Fitting a minibinder to an SMI1/KNR4 family protein

How does a small helical protein hold on to a surface that mixes aromatic rings, prolines and charges of both signs? Greasy groups gain from being covered, while charged groups give up their water reluctantly and need a partner in return. That is the problem posed by our site on an SMI1/KNR4 family protein from Gemmataceae. Every structure and every shift in binding here comes from a computational model, and none has been observed in an experiment.

The target, possibly one domain of a larger protein: MLVDGLPIPERLLAAVDAGKWPRDPQGITKLNVSAERVRQLAAEESAIYPYPPSLFRTVARIVSGPGEYFYTKFGALDQIVPELTVQIGDFGIGADSTILLDYRLHRLDPRVLRLWWPGDRKPNQWVVMAKDFAAFADGLDL

The starting binder, 90 residues long: GIYMSKKEFKKQFDEHIKKMLKFIEEKGIKTAEDLLEAIKKFYTGKFYMAVLSILLKLFKKLSDEEKEKVLEKIPEEKKDLKEDFLKMLE

Predicted starting complex, target first:
Amino acid sequence: MLVDGLPIPERLLAAVDAGKWPRDPQGITKLNVSAERVRQLAAEESAIYPYPPSLFRTVARIVSGPGEYFYTKFGALDQIVPELTVQIGDFGIGADSTILLDYRLHRLDPRVLRLWWPGDRKPNQWVVMAKDFAAFADGLDL
Amino acid sequence: GIYMSKKEFKKQFDEHIKKMLKFIEEKGIKTAEDLLEAIKKFYTGKFYMAVLSILLKLFKKLSDEEKEKVLEKIPEEKKDLKEDFLKMLE
């Protein structure tokens, strides 16, 4: 499965087939994993809301369309390559893509980024959540 | 300013979604016209993934006839939404 020419990890597609990742776009719901597992990957968070693959888009596609508001205001676009990042979910704070596959270093084996909100009038930052999708999936028992 | 706390963002999100859900409950969203009104009111670029998810659910519940009317009347500037609705029919 390709999203704007970027291959979705086979491990993610297998999780969909196993019923561990949503297939149906109606109603984005919390991933069935413990808050502790989520905190091991993202210390400030307690839940992940994965998107079904039919809703995956590159950040470049989102910024060129109706999703531009979030990224231009909060999405630290100077820290990513929008054409090489794919939205896959969020942490439940607004459902505007805060978890990305990032293909900048490996076009077939993306790392996972998350948006970090430092507060105190400092700009948001994209930080590495997992070195590749396999590590992300292992952390969440997918 | 361009700096908003995560908590303030979450509050605005909750308020927006609450208004959308109240509109849906009161309107009943049974026809293409109903759904097109919801799209005009809520599909504005803010909180777009949550709004999209709700709109896809509403579209799925429409009759085939009403679905076709929605697809005919979605304006060109919202062609991404039309594409997502078409995927629901596959």

In the starting model, the binder's helix 1 lies against the target's F70, F74, I93 and W117 and reaches its E45. Helix 3 meets the target around P25, Y51, L55 and P66, and helix 5 faces its R57 and R61. Every change is made in the binder, and each mutant is built on and compared with the reference, the best design so far.

1. Would you expect K10->E/L56->D to help this binder engage the target? No, it is predicted to hinder engagement severely. In helix 3, L56 rests on the target's P25, whereas aspartate only grazes P25 and L55, and the binder's M88 loses hold of P25 too. In helix 1, E10 leans on the target's I93, which the lysine only brushed. Both changes put a carboxylate beside hydrocarbon, a plausible cost, but we cannot divide the blame.

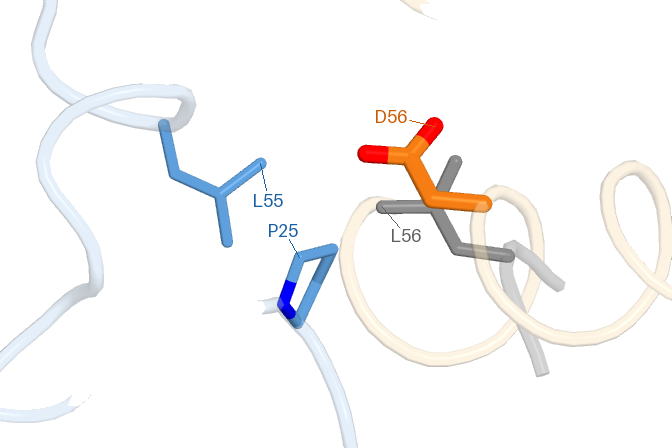
L56->D beside the target's P25 and L55, with the old side chain in gray, the new one in orange and target residues in blue. Here and below, any dashes link polar atoms that lie close in one sampled model; only those that persist from model to model count as bonds in the text.

2. Would K6->V/G45->E strengthen how the binder grips the target? No, the modelled grip is much weaker. K6, in helix 1, forms a salt bridge with the target's E45 and lies along its I93 and W117; valine keeps only W117. The binder's loop position 45 merely skirts the target near P66 and Y69, as glycine or as glutamate. The lost salt bridge is the obvious suspect, though replacing a flexible glycine could also strain the loop.

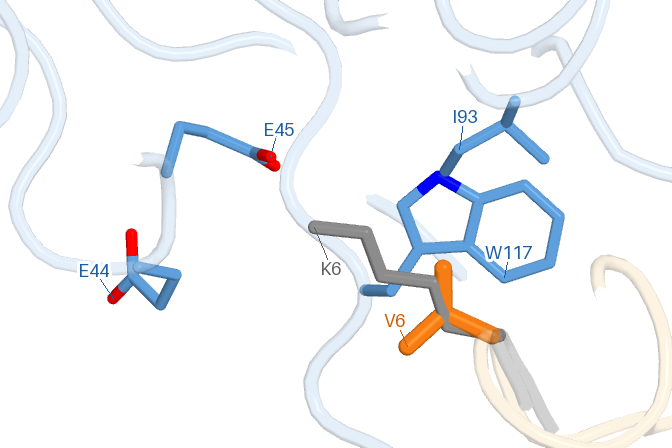
K6->V with the target's E44, E45, I93 and W117.

3. Would you expect K46->E/D84->I to destabilise the binder–target complex? No, predicted stability stays about the same. Loop residue 46 lies against the target's Y69 with either charge. In helix 5, isoleucine gives up the salt bridge from D84 to the target's R57 and settles on its L55, while the binder's Y48 switches its hydrogen bond from the target's R57 to Q87. Gains and losses may simply cancel, and the starting design remains the reference.

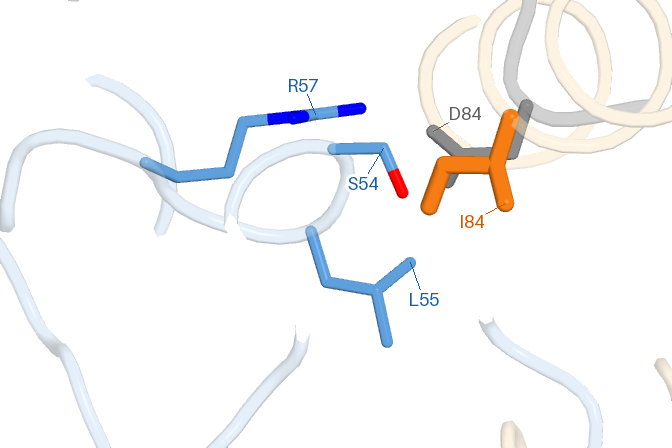
D84->I with the target's S54, L55 and R57.

4. Suppose L56->K/M88->I were present. Would this become a poorer binder of the target? Yes, the model predicts a poorer one. L56 and M88, from helices 3 and 5, both cover the target's P25. Lysine hardly reaches it, and isoleucine makes no lasting contact with the target. Position 56 has now taken either charge in a losing mutant, which suggests that this proline prefers nonpolar cover, although neither substitution comes alone.

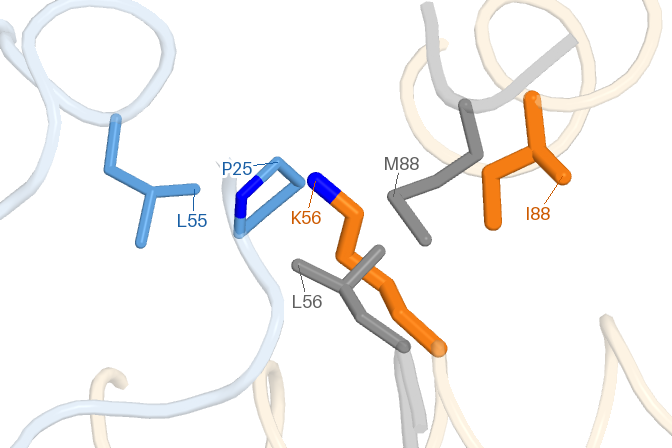
L56->K/M88->I near the target's P25 and L55.

5. If you tried Y48->F in the binder, what outcome for binding would you anticipate? Essentially no change is predicted. Removing the hydroxyl from this helix 3 residue ends its hydrogen bond to the target's R57, and its backbone bond to the target's D96 also goes. The ring stays on the target's P66 and G67 and adds I62. We can infer that the ring matters more than the hydroxyl, which could bond to water just as well. The reference keeps its tyrosine.

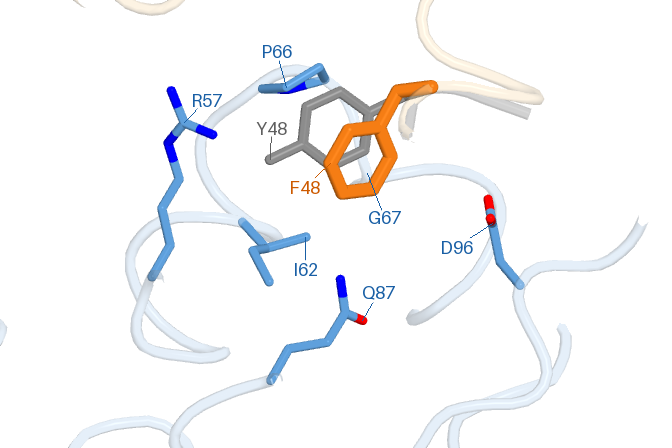
Y48->F among the target's R57, I62, P66, G67, Q87 and D96.

6. Is complex formation with the target favoured or disfavoured by F13->P? It is strongly disfavoured in the prediction. F13 sits against the target's I93 and G94; proline scarcely meets I93, and the binder's K6 and F9 lose that residue as well. Proline has no amide hydrogen to offer a helix, so the likely trouble is a distortion of helix 1 that spreads to its neighbours.

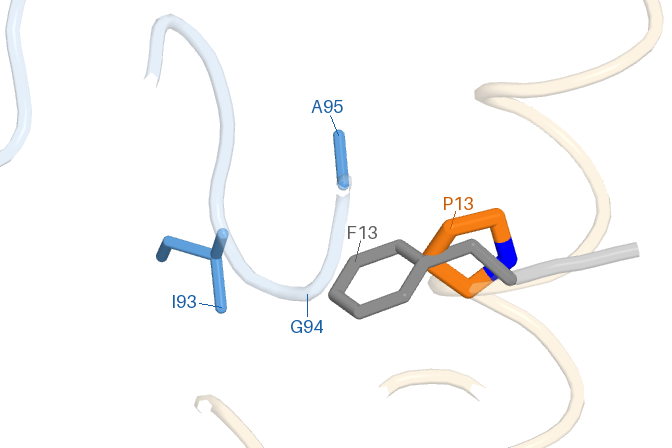
F13->P facing the target's I93, G94 and A95.

7. Would you expect K6->T to help the binder engage the target? No, predicted engagement is far poorer. The model cannot place this mutant on the target with any confidence, so we have no new contacts to read. Threonine is uncharged and short, and presumably cannot replace the lysine's salt bridge to the target's E45 or its reach along I93 and W117.

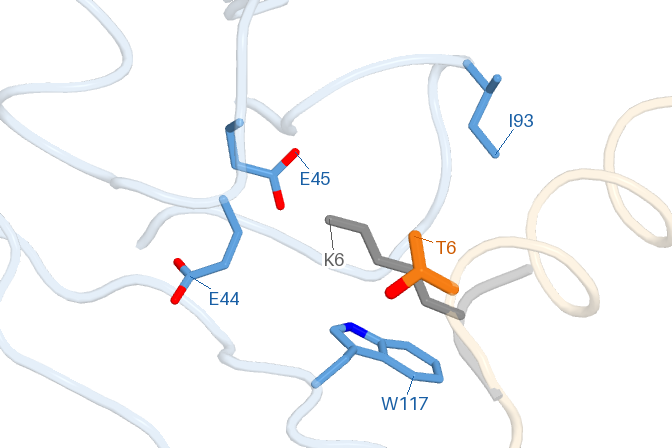
K6->T with the target's E44, E45, I93 and W117.

8. Would K6->S strengthen the binder's grip? No, the computed grip weakens sharply. Like valine, serine still touches the target's W117 but loses its E45 and I93. Here the change stands alone and there are contacts to inspect. Valine, threonine and serine differ in polarity but all lack length and positive charge, so those are probably what position 6 needs.

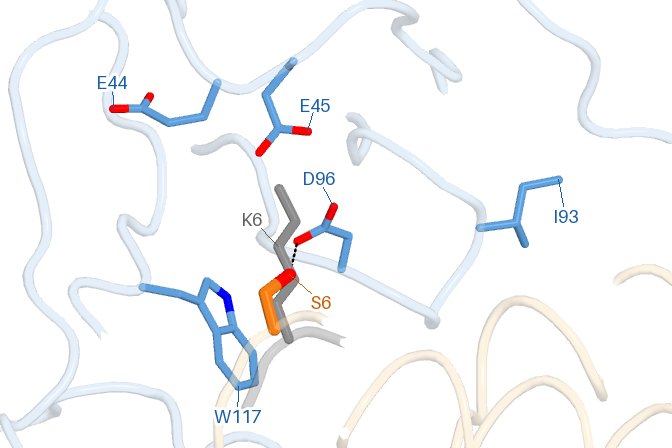
K6->S with the target's E44, E45, I93, D96 and W117.

9. Would you expect M4->I/F13->V to destabilise the complex? No, the complex is predicted to be stabilised. Isoleucine in the N-terminal loop keeps methionine's contact with the target's F74, and valine keeps phenylalanine's with I93 and G94. Elsewhere, the binder's Y48 gains the target's I62 and Q87, while its Y3 and Y43 shed contacts. Smaller nonpolar groups may let the binder seat differently, but neither change can claim the credit alone. Position 13 evidently does not require a ring. This mutant becomes the reference.

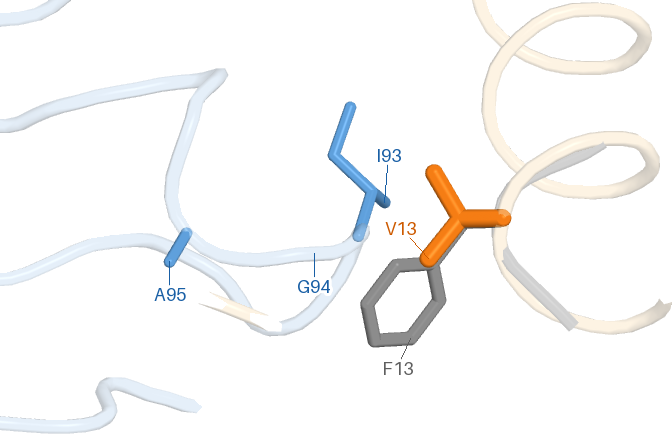
F13->V facing the target's I93, G94 and A95.

10. Suppose I2->G/D80->N were present. Would the binder be a poorer one? Yes, a poorer one is predicted. In the current reference, D80 of helix 5 forms a salt bridge with the target's R61, makes a backbone hydrogen bond with R57, and lies against R57 and P66. Asparagine, similar in shape but neutral, retains only P66. At the N-terminus, glycine loses the faint contact of I2 with the target's K73. Removing a negative charge beside arginines looks the likelier cause.

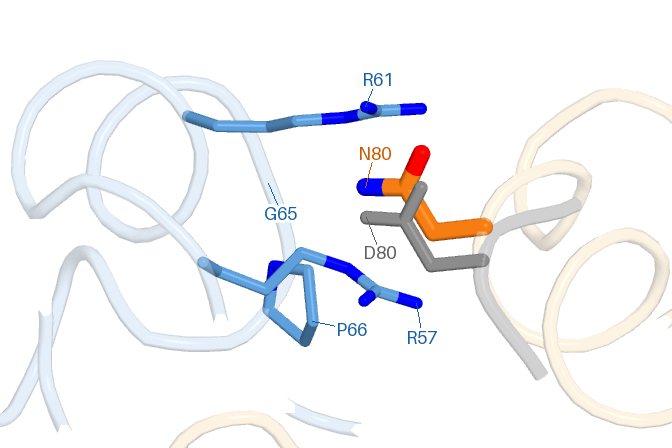
D80->N with the target's R57, R61, G65 and P66.

11. If you tried K6->R, what would you anticipate for binding? The model predicts an improvement. Arginine preserves the salt bridge to the target's E45 and the contact with W117, though it lets go of I93. No added contact explains the gain. A reasonable inference is that arginine supplies the length and charge missing from valine, threonine and serine, with a flat guanidinium group well suited to both carboxylates and aromatic rings. R6 is carried into the new reference.

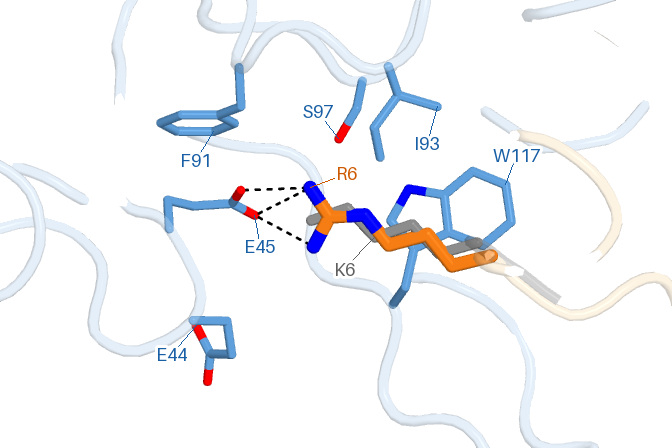
K6->R with the target's E44, E45, F91, I93, S97 and W117.

12. Is complex formation favoured or disfavoured by K46->P? The prediction is that it is disfavoured. Proline keeps this loop's contact with the target's Y69 and even adds F70, while the binder's I2 loses a backbone hydrogen bond that it makes to the target's K73 in this reference. An added contact is therefore no guarantee of gain. Perhaps proline restricts a loop that lysine and glutamate leave free to adjust.

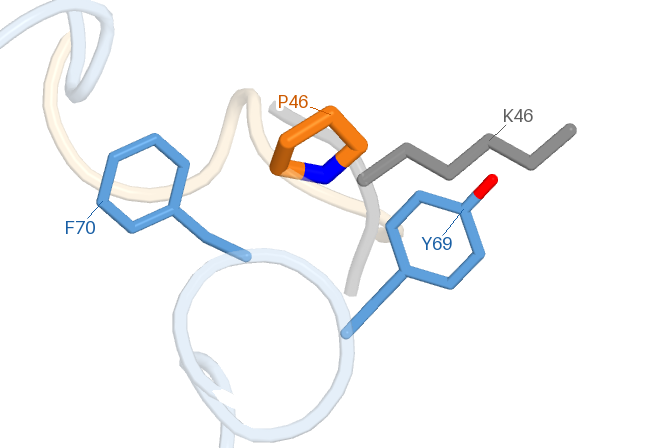
K46->P against the target's Y69 and F70.

13. Would you expect I2->G by itself to help the binder engage the target? No, modelled engagement seems unaffected. Glycine loses the backbone hydrogen bond to the target's K73 and stays only loosely near it, while the binder's S53 regains contact with the target's I28. That bond thus looks dispensable, and D80->N becomes the stronger suspect for the decline in mutant 10, although the reference then was different. We keep I2.

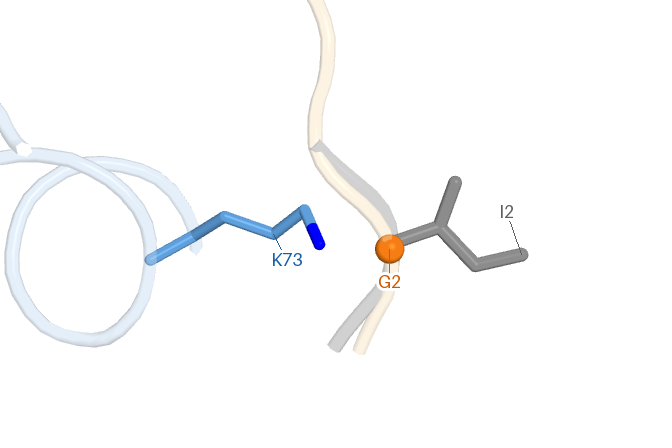
I2->G next to the target's K73.

14. Would K46->Y strengthen the grip on the target? No, it is predicted to weaken it greatly. Tyrosine meets the target's Y69 just as lysine does, so the local contacts do not explain the result. Farther away, the binder's D80 loses its backbone bond to the target's R57, its E83 loses a salt bridge to the same arginine, and its I2 parts from K73. A bulky ring in this loop may shift the binder enough to loosen helix 5.

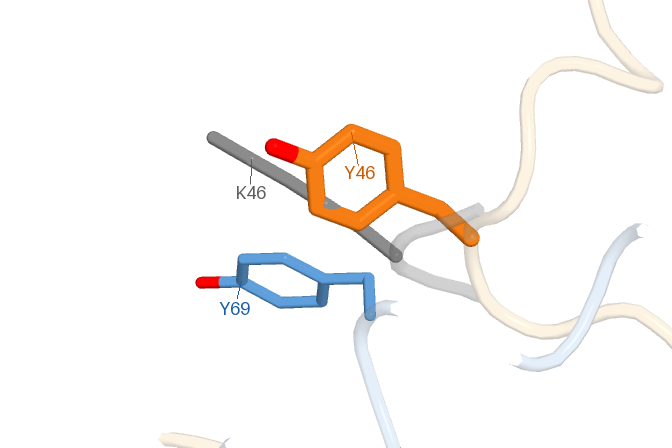
K46->Y against the target's Y69.

15. Would you expect F9->L/K46->P to destabilise the complex? Yes, the model predicts a less stable complex. F9, in helix 1, nestles among the target's F70, F74 and W117 and reaches D96; leucine keeps the aromatic neighbours but drops D96. P46 again touches the target's Y69 and F70. Since proline alone already brings a decline, we learn little about leucine, except that it does not rescue the mutant.

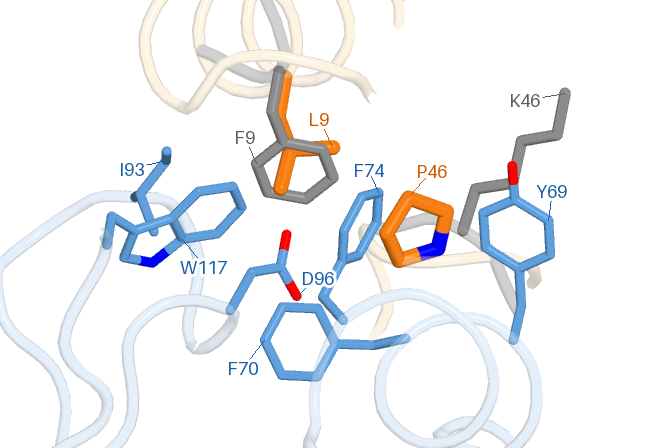
F9->L/K46->P with the target's Y69, F70, F74, I93, D96 and W117.

16. Suppose F9->L/V13->T were present. Would this be a poorer binder? Yes, it is expected to be poorer. Leucine again sits among the target's F70, F74 and W117, this time exchanging D96 for A95. V13 only lightly touches the target's I93 and G94 in this reference, and threonine retains just a trace of G94. Losing ring-to-ring packing at position 9 could be responsible, as could bringing a hydroxyl to a nonpolar spot at position 13.

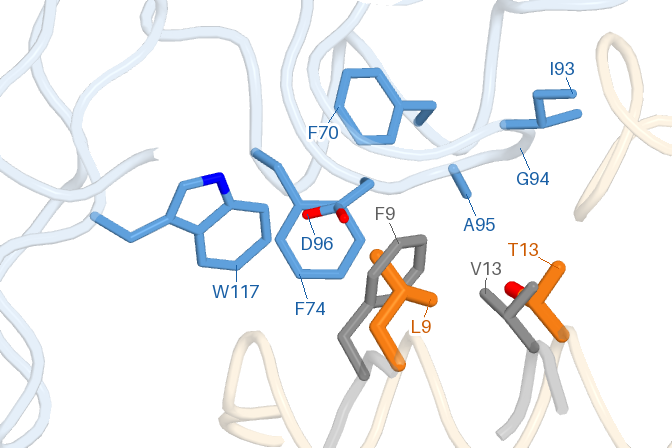
F9->L/V13->T with the target's F70, F74, I93, G94, A95, D96 and W117.

17. If you tried M88->V, what outcome for binding would you anticipate? An improvement, according to the model. Methionine in helix 5 touches the target's P25 and Q26, and valine touches only P25, so the contacts offer no clear explanation. A compact side chain may cover the proline with less loss of freedom. The similar isoleucine loses P25 in mutant 4, but there it accompanies L56->K on an earlier reference. V88 is carried forward.

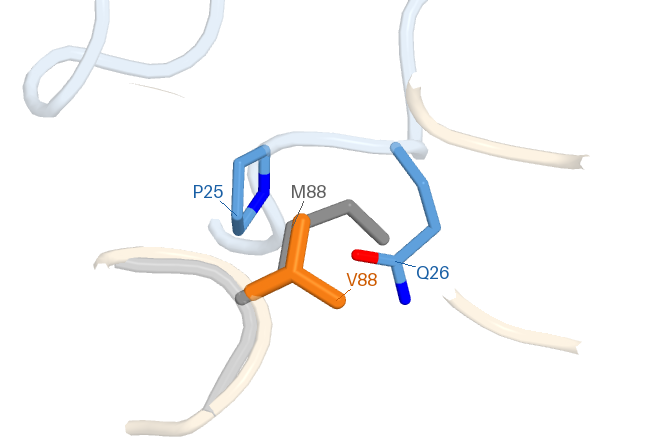
M88->V beside the target's P25 and Q26.

18. Is complex formation favoured or disfavoured by F9->K/K46->Y? It is predicted to be heavily disfavoured. Lysine stays among the target's F70, F74 and W117 and forms a salt bridge with D96, but the binder's R6 loses the bridge it has by now made to that same aspartate. Y46 touches the target's Y69 and F74. A charge amid aromatic rings is plausibly costly, yet K46->Y alone causes a large decline, so we cannot single out the lysine.

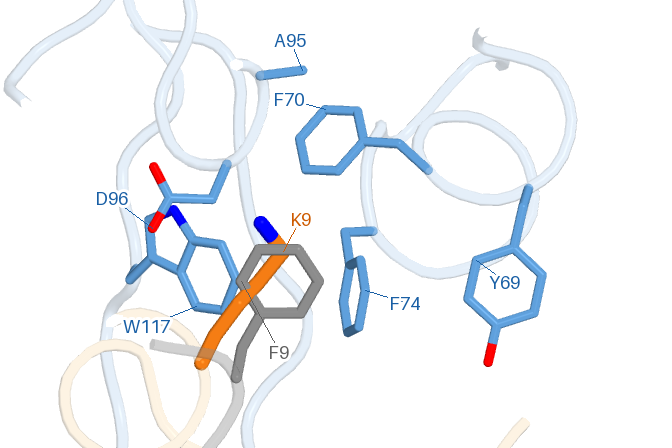
F9->K with the target's Y69, F70, F74, A95, D96 and W117.

The best design is mutant 17, which carries M4->I/K6->R/F13->V/M88->V. It is predicted to bind far better than the starting design, and its interface is modelled with confidence.

Its sequence: GIYISRKEFKKQVDEHIKKMLKFIEEKGIKTAEDLLEAIKKFYTGKFYMAVLSILLKLFKKLSDEEKEKVLEKIPEEKKDLKEDFLKVLE

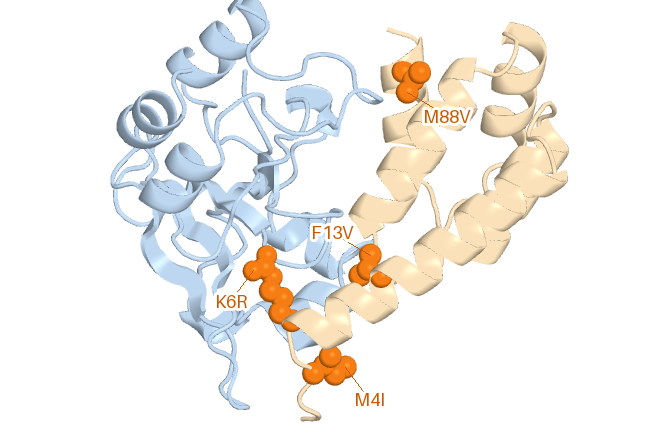
The final complex, with the target in pale blue, the binder in pale orange and the side chains that differ from the start as orange spheres.

So what does this target want from a binder? Most clearly, the predictions favour a long, positive side chain at binder position 6, with arginine best, lying against the target's W117 and pairing with its E45 and D96. In the final model the binder's K10 also pairs with D96. Around these charges the predictions favour nonpolar groups: isoleucine at 4 on the target's F74, valine at 13, and phenylalanine at 9 among the target's F70, F74 and W117, though none of these is tested alone.

Across the rest of the site, the predictions favour a flexible residue such as lysine at binder position 46 against the target's Y69, and accept tyrosine or phenylalanine at 48 over its P66 and G67. The target's R57 and R61 are met by the binder's acidic D80, E83 and D84, of which D80 appears worth keeping and D84 may be negotiable. Near the target's P25 and L55, the favoured cover is valine at 88 and leucine at 56.

What the predictions advise against is a short neutral residue at 6, proline at 13, proline or tyrosine at 46 and, less certainly, a charge at 9 or 56.